# Side-chain replacements in a minibinder against a bacterial endonuclease

The starting design is a 94-residue minibinder that sits against a bacterial endonuclease using three helices and a loop. All structures and binding outcomes described here come from computation, and none has been measured in an experiment.

Target sequence: MYTVYIIQSEKNARYYIGYTHELENRLKYHNSGATRSTRPYRPWKIVYTEMFRTKKEAWLREHKIKSYKGGEAFKKLLLGGVA

Starting design: SRDLEELMRIAEYVAVAAHSEEKIPPRVLRRHVERMEELVRRLRRQPRSEDVDELARLVEQMTAKLRGEPVYPLLSEDDALSDAEDSVREIRAQ

Modelled complex:
């Protein structure tokens, strides 16, 4: 199982979109400061998850969500999703 | 630079192929890993931006995971591949 996730910065409300097969470890990784892109805006919280059987499906979904560029489709996704 | 372009192409190919039903043959994957390691060494001997420095670091993590070597305890192989792919996309978007 692979999880597409969206995390939101508790510091400045910025979003980060990714996928992983171990969501808890991945969240800890971002909150530990190991990745340059998420380090300055820690701590992060999960605001959206969507699960898939295959890496390919999760990867395609991540790309689609990133293509929303934070616009109307992105906002509708977050309103319709249960964190 | 030609080294950076080649590194980005190989790293993206390997990361994308991990999502394919067709697996990279082990001997081919080893050649790609060795080439990426050499390209990182070459890039580290040159002046580079922060973005290129981060890509080099992410590729080092990815290649270590692909070799089965210990890396940061919370980092999975899939996460390492994804991080490298994201870095390539960010550099290309500039």
């Amino acid at each position: 199982m692979y999880t597409v996730y969206i995390i939101q910065s508790e510091k400045n409300a910025r979003y980060y979109i990714g996928y992983t097969h171990e969501l808890e470890n991945r969240l800890k990784y971002h909150n530990s400061g190991a990745t340059r892109s998420t380090r300055p805006y820690r701590p992060w919280k999960i605001v959206y998850t969507e699960m898939f059987r295959t890496k390919k499906e999760a990867w395609l979904r991540e790309h689609k969500i990133k293509s929303y560029k934070g616009g109307e489709a992105f906002k509708k996704l977050l309103l319709g999703g249960v964190a | 630079s030609r080294d950076l372009e080649e590194l980005m192409r190989i790293a993206e190919y390997v990361a994308v192929a991990a999502h394919s039903e067709e697996k990279i043959p082990p001997r081919v994957l080893r050649r790609h890993v060795e080439r990426m390691e050499e390209l990182v060494r070459r890039l580290r001997r040159q002046p580079r931006s922060e973005d290129v420095d981060e890509l080099a670091r992410l590729v080092e993590q990815m290649t270590a995971k692909l070799r089965g070597e210990p890396v940061y305890p919370l980092l999975s192989e899939d996460d390492a591949l994804s991080d490298a792919e994201d870095s390539v996309r960010e550099i290309r978007a500039q």

Binder helix 1 meets target Y19, K55 and W59, while acidic residues on helix 3 gather around target R36. The following loop lies over target Y29, and helix 4 presents charged side chains to target R26, K55, W59, H63 and K66. Each variant is made from the running best and compared with it, beginning with this design.

## Helices 1 and 4

H19N replaces a helix 1 histidine that hydrogen-bonds to target Y19 and rests against target Y19, K55 and W59. Predicted binding is about the same, and the starting design remains the running best. Asparagine still touches target K55 and W59 but loses Y19, suggesting that the hydrogen bond is dispensable.

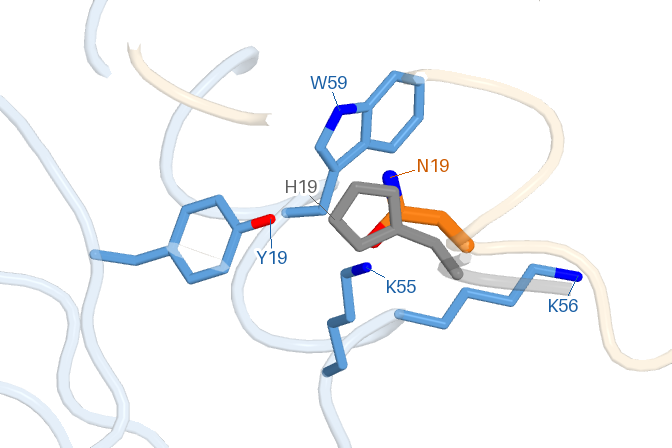
Binder H19N beside target Y19, K55, K56 and W59, with the old side chain gray, the new one orange and target residues blue. Throughout, dashed lines are the polar contacts of just the one model drawn; the text goes by what most predictions agree on, which may be fewer bonds.

On helix 4, D83L puts leucine in place of an aspartate that forms a salt bridge with target R26. The replacement is predicted to destabilize the complex severely and is dropped. No reliable pose emerges, so the new contacts are unknown. A likely cause is that leucine cannot supply the charge that pairs with the arginine.

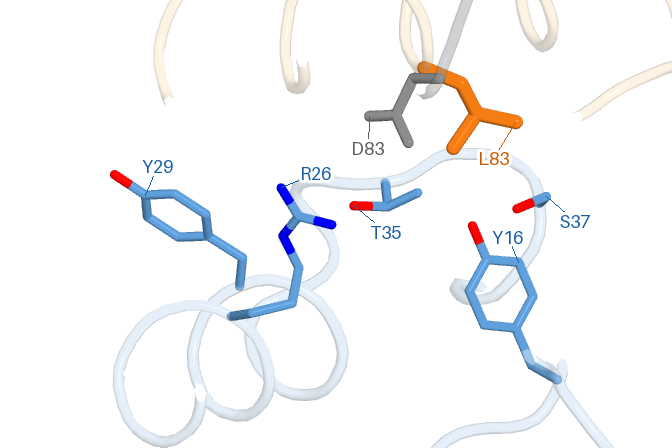
Binder D83L with target Y16, R26, Y29, T35 and S37.

S20R lengthens a helix 1 serine that has no consistent contact with the target. This variant is predicted to bind better and becomes the running best. Arginine lies against target W59, binder H19 gains a backbone hydrogen bond with target K56, and binder E21 meets target K55, although binder H19 and Y72 give up some contacts. The longer side chain probably helps by covering tryptophan surface that serine cannot reach.

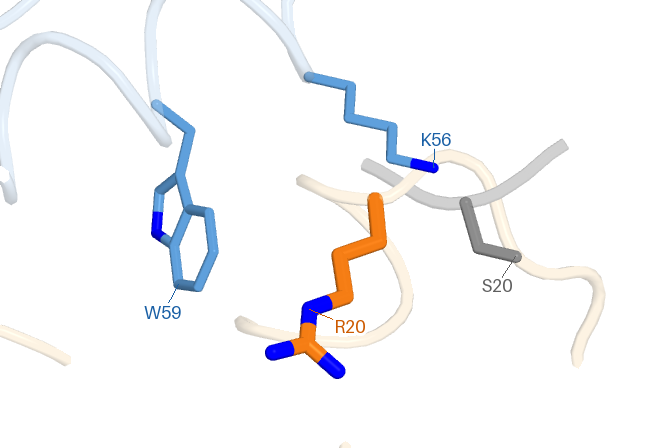
Binder S20R near target K56 and W59.

## Around target H21 and Y29

Binder S76, in the loop before helix 4, only grazes target H21. S76N is predicted to impair binding greatly, so serine stays. Asparagine makes the same marginal contact, but the recently gained contacts of binder H19 and E21 disappear, and binder E50 switches its salt bridge from target R36 to R39. The local contact does not explain the loss, though these distant changes may reflect a shift in how the binder sits.

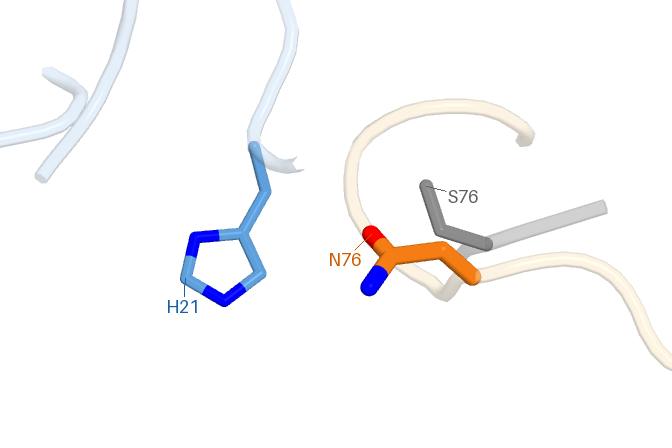
Binder S76N next to target H21.

Q61V replaces a helix 3 glutamine that brushes target Y29. The variant is predicted to bind worse and is set aside. Valine makes no lasting target contact, although binder L74 now touches target Y29. Valine branches close to the backbone and has no polar group, so it may suit this helical edge position poorly.

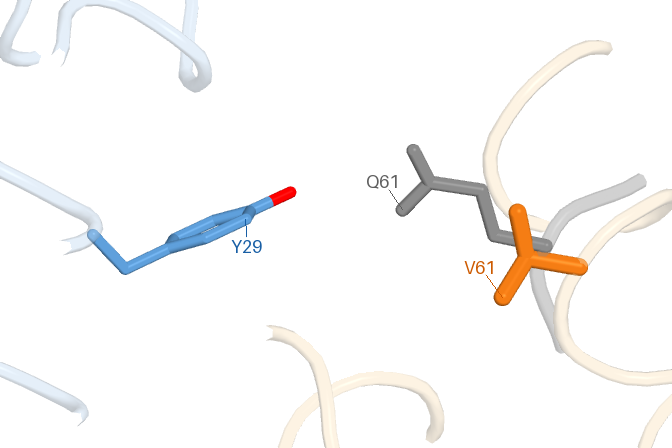
Binder Q61V and target Y29.

S76D introduces a negative charge at the loop serine that lightly touches target H21. A large destabilization of the complex is predicted, and the running best is unchanged. The variant cannot be placed on the target with confidence. Since neutral asparagine also fares badly, charge alone is an unlikely explanation, and the loop may need serine's small size or conformational preferences.

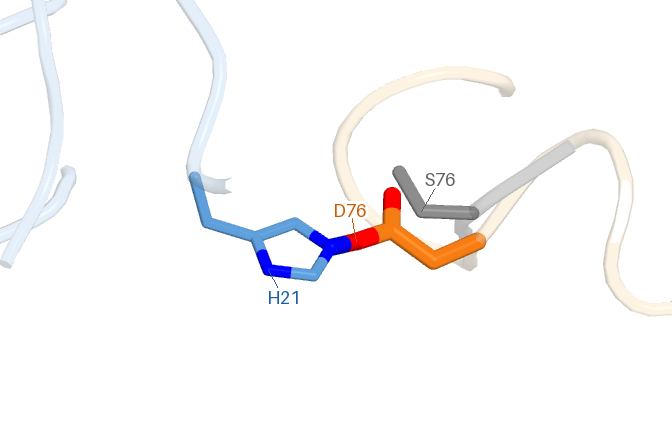
Binder S76D alongside target H21.

Q61N shortens the glutamine at the edge of target Y29 by one carbon while keeping its amide. It is predicted to improve binding and joins S20R in the running best. Asparagine itself still only skims target Y29, while the distant binder E21 gains contact with target K56 and a hydrogen bond to its backbone. The benefit may be indirect, as the local contacts do not account for it.

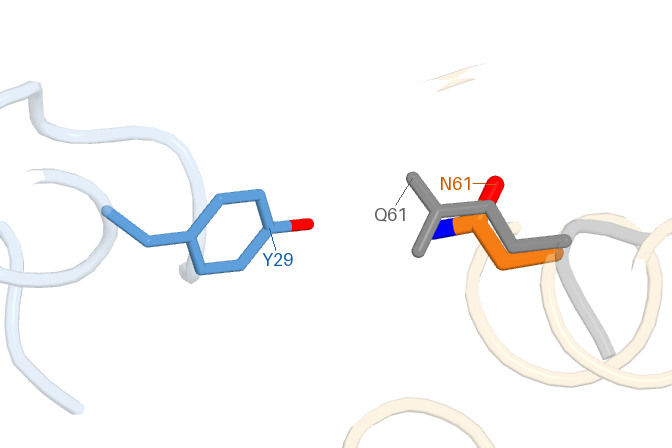
Binder Q61N beside target Y29.

## Across target Y19, R26 and Y29

H19W places a larger ring where binder histidine hydrogen-bonds to target Y19 and touches target Y19 and W59. The variant is predicted to bind much worse and is not kept. Tryptophan reaches target Y2, Y19, T20, K55 and W59, but binder E21 loses its packing against target K56, as does binder L74 against target N25. The bulky ring may win its contacts at the expense of the wider fit.

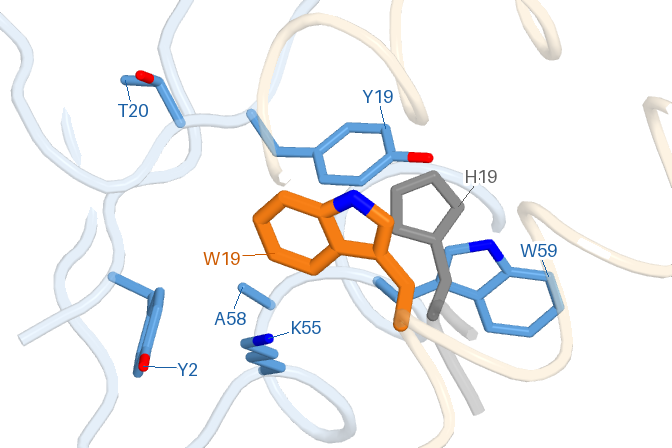
Binder H19W among target Y2, Y19, T20, K55, A58 and W59.

N61I exchanges the asparagine bordering target Y29 for a hydrophobic residue. This is predicted to impair binding, and asparagine is retained. Isoleucine finds no consistent partner, binder E54 loses its hydrogen bond to the target R36 backbone, and binder D79 loses its salt bridge with target R26. Together with valine, it suggests that branched, nonpolar side chains fit poorly here.

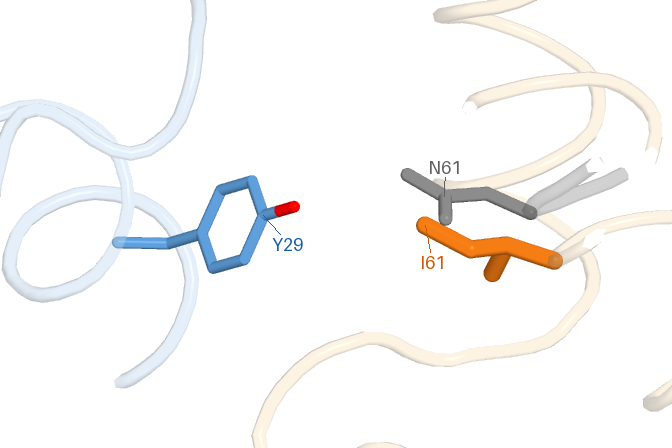
Binder N61I near target Y29.

Binder D79 on helix 4 hydrogen-bonds to target T20 and lies against target R26, forming a salt bridge. D79Y is predicted to destabilize the complex strongly and is discarded. The resulting pose is too uncertain to interpret. Tyrosine presumably struggles to replace a compact, charged group that serves two polar partners at once.

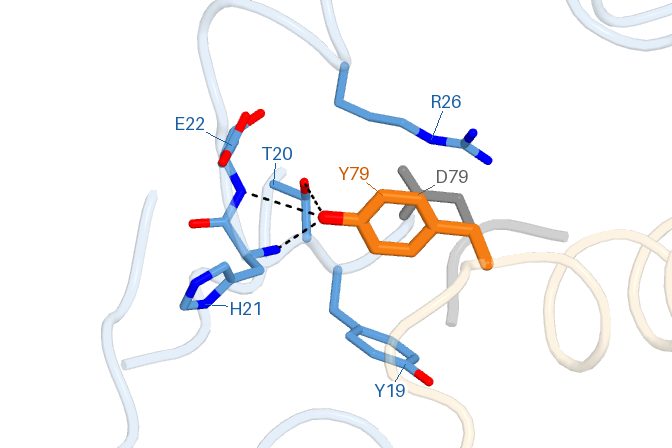
Binder D79Y with target Y19, T20, H21, E22 and R26.

H19Q substitutes an amide for the histidine ring that contacts target Y19 and W59. Predicted binding hardly changes, and the running best keeps histidine. Glutamine preserves both contacts and the hydrogen bond to target Y19. With asparagine also tolerated and tryptophan disfavored, modest size and polarity seem to matter more than a ring.

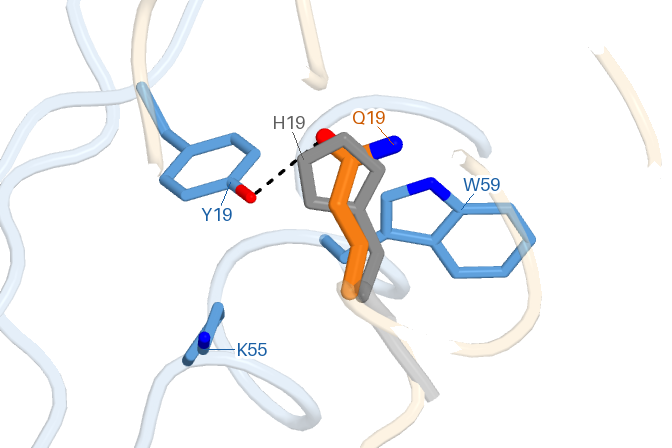
Binder H19Q beside target Y19, K55 and W59.

## The tip of helix 1

E21Y replaces a loop glutamate that touches target K55 and K56 and hydrogen-bonds to the K56 backbone. The variant is predicted to bind worse, so glutamate stays. Tyrosine touches both lysines and target T54, and its hydrogen bond goes to the backbone of target K55 instead. Losing a negative charge beside two lysines may outweigh the added surface.

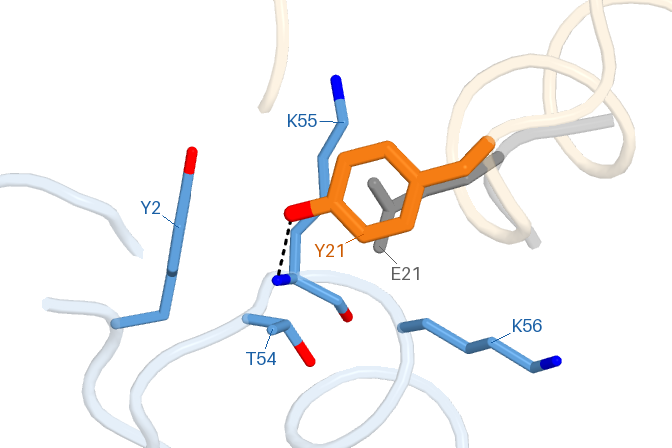
Binder E21Y with target Y2, T54, K55 and K56.

R20M swaps the arginine resting on target W59 for an uncharged, flexible side chain. The replacement is predicted to stabilize the complex and is carried forward with Q61N. Methionine contacts target K56, W59 and L60. Elsewhere, binder P73 settles against target Y29 and A34, while binder E21 loses its hydrogen bond to target K56. Methionine probably suits the nonpolar patch, and it also removes a positive charge near a target lysine.

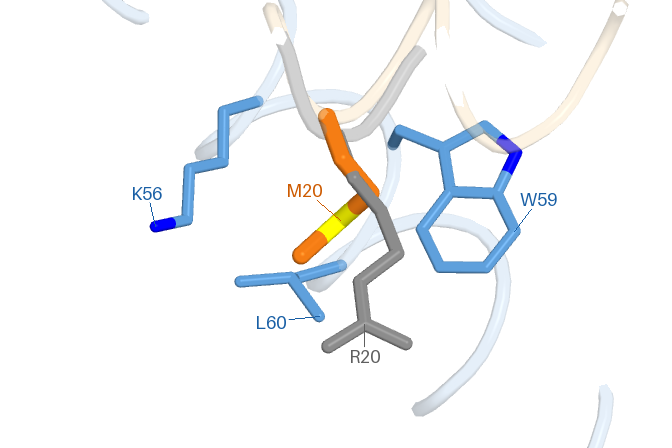
Binder R20M beside target K56, W59 and L60.

## Polar contacts of helices 3 and 4

E54D shortens a helix 3 glutamate that lies along target R36 and hydrogen-bonds to its backbone. It is predicted to impair binding and is not adopted. Aspartate still touches the arginine but makes no such bond, and binder P73 and R89 lose packing contacts. Because the charge is unchanged, reach appears to be what matters.

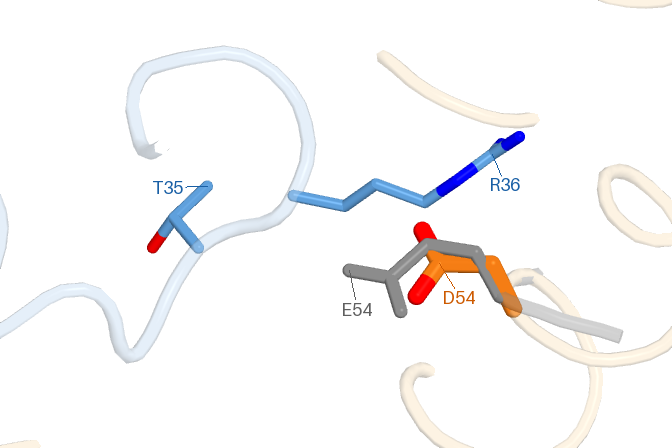
Binder E54D near target T35 and R36.

On helix 4, E85W replaces a glutamate that rests against target W59 and hydrogen-bonds to both it and target H63. This variant is predicted to bind far worse, leaving the running best as it is. Tryptophan touches both rings but bonds only to target H63, while binder R89 loses its own bond to that histidine and binder P73 loses its contacts. The likely costs are added bulk and the loss of an acceptor for the ring NH of target W59.

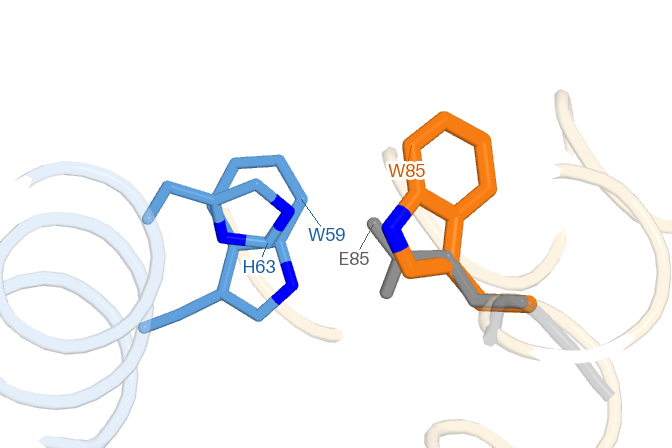
Binder E85W with target W59 and H63.

N61R puts a long, positive side chain where asparagine makes glancing contact with target Y29. The predicted stability of the complex is about the same, and asparagine remains. Arginine hydrogen-bonds to target Y29 and the backbone of target A34, but binder P73 loses contact with both, and binder V16 leaves target W59. The gains and losses plausibly cancel.

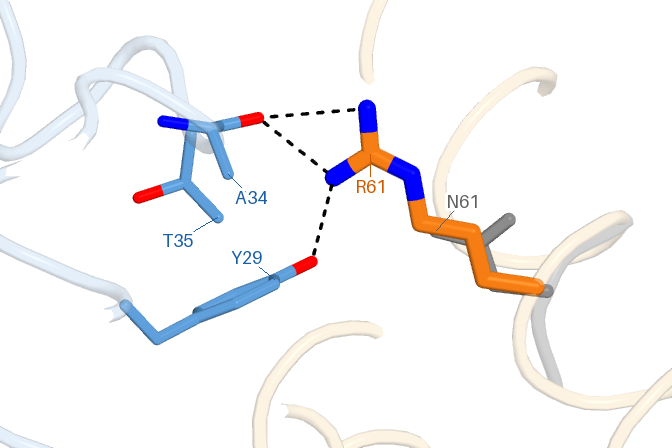
Binder N61R beside target Y29, A34 and T35.

## The whole interface

The best design of the series differs from the start by S20M/Q61N. It is predicted to bind far better than the starting design, and its interface is modelled with confidence.

Final design: SRDLEELMRIAEYVAVAAHMEEKIPPRVLRRHVERMEELVRRLRRQPRSEDVDELARLVENMTAKLRGEPVYPLLSEDDALSDAEDSVREIRAQ

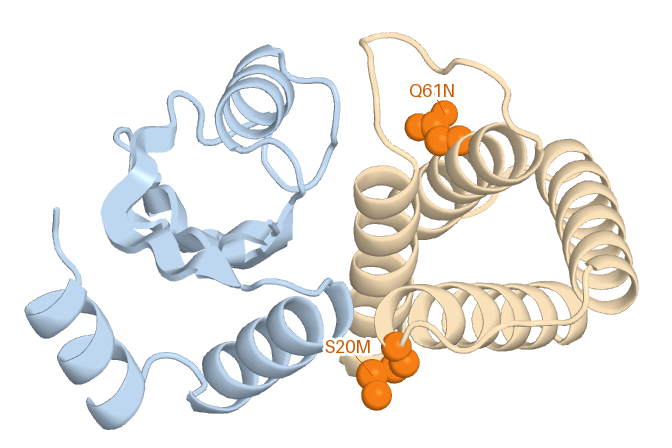
The final complex, with the target pale blue, the binder pale orange and the side chains that differ from the start as orange spheres.

The predictions favor a binder that combines a nonpolar contact at the tip of helix 1 with well-placed acidic groups. Binder position 20 does best, among the residues tried, with methionine against target K56, W59 and L60. Aspartates at binder positions 79 and 83 pair with target R26. Glutamate is preferred at binder position 21 beside target K55, at 54 for reaching the target R36 backbone, and at 85 for bonding to target W59 and H63.

Around these contacts, the predictions favor a modestly sized polar residue at binder position 19, serine at 76, and asparagine or arginine at 61. They argue against valine or isoleucine at 61, asparagine or aspartate at 76, a shorter acid at 54, leucine at 83, and large aromatic residues at 19, 21, 79 or 85, even where the ring touches more of the target.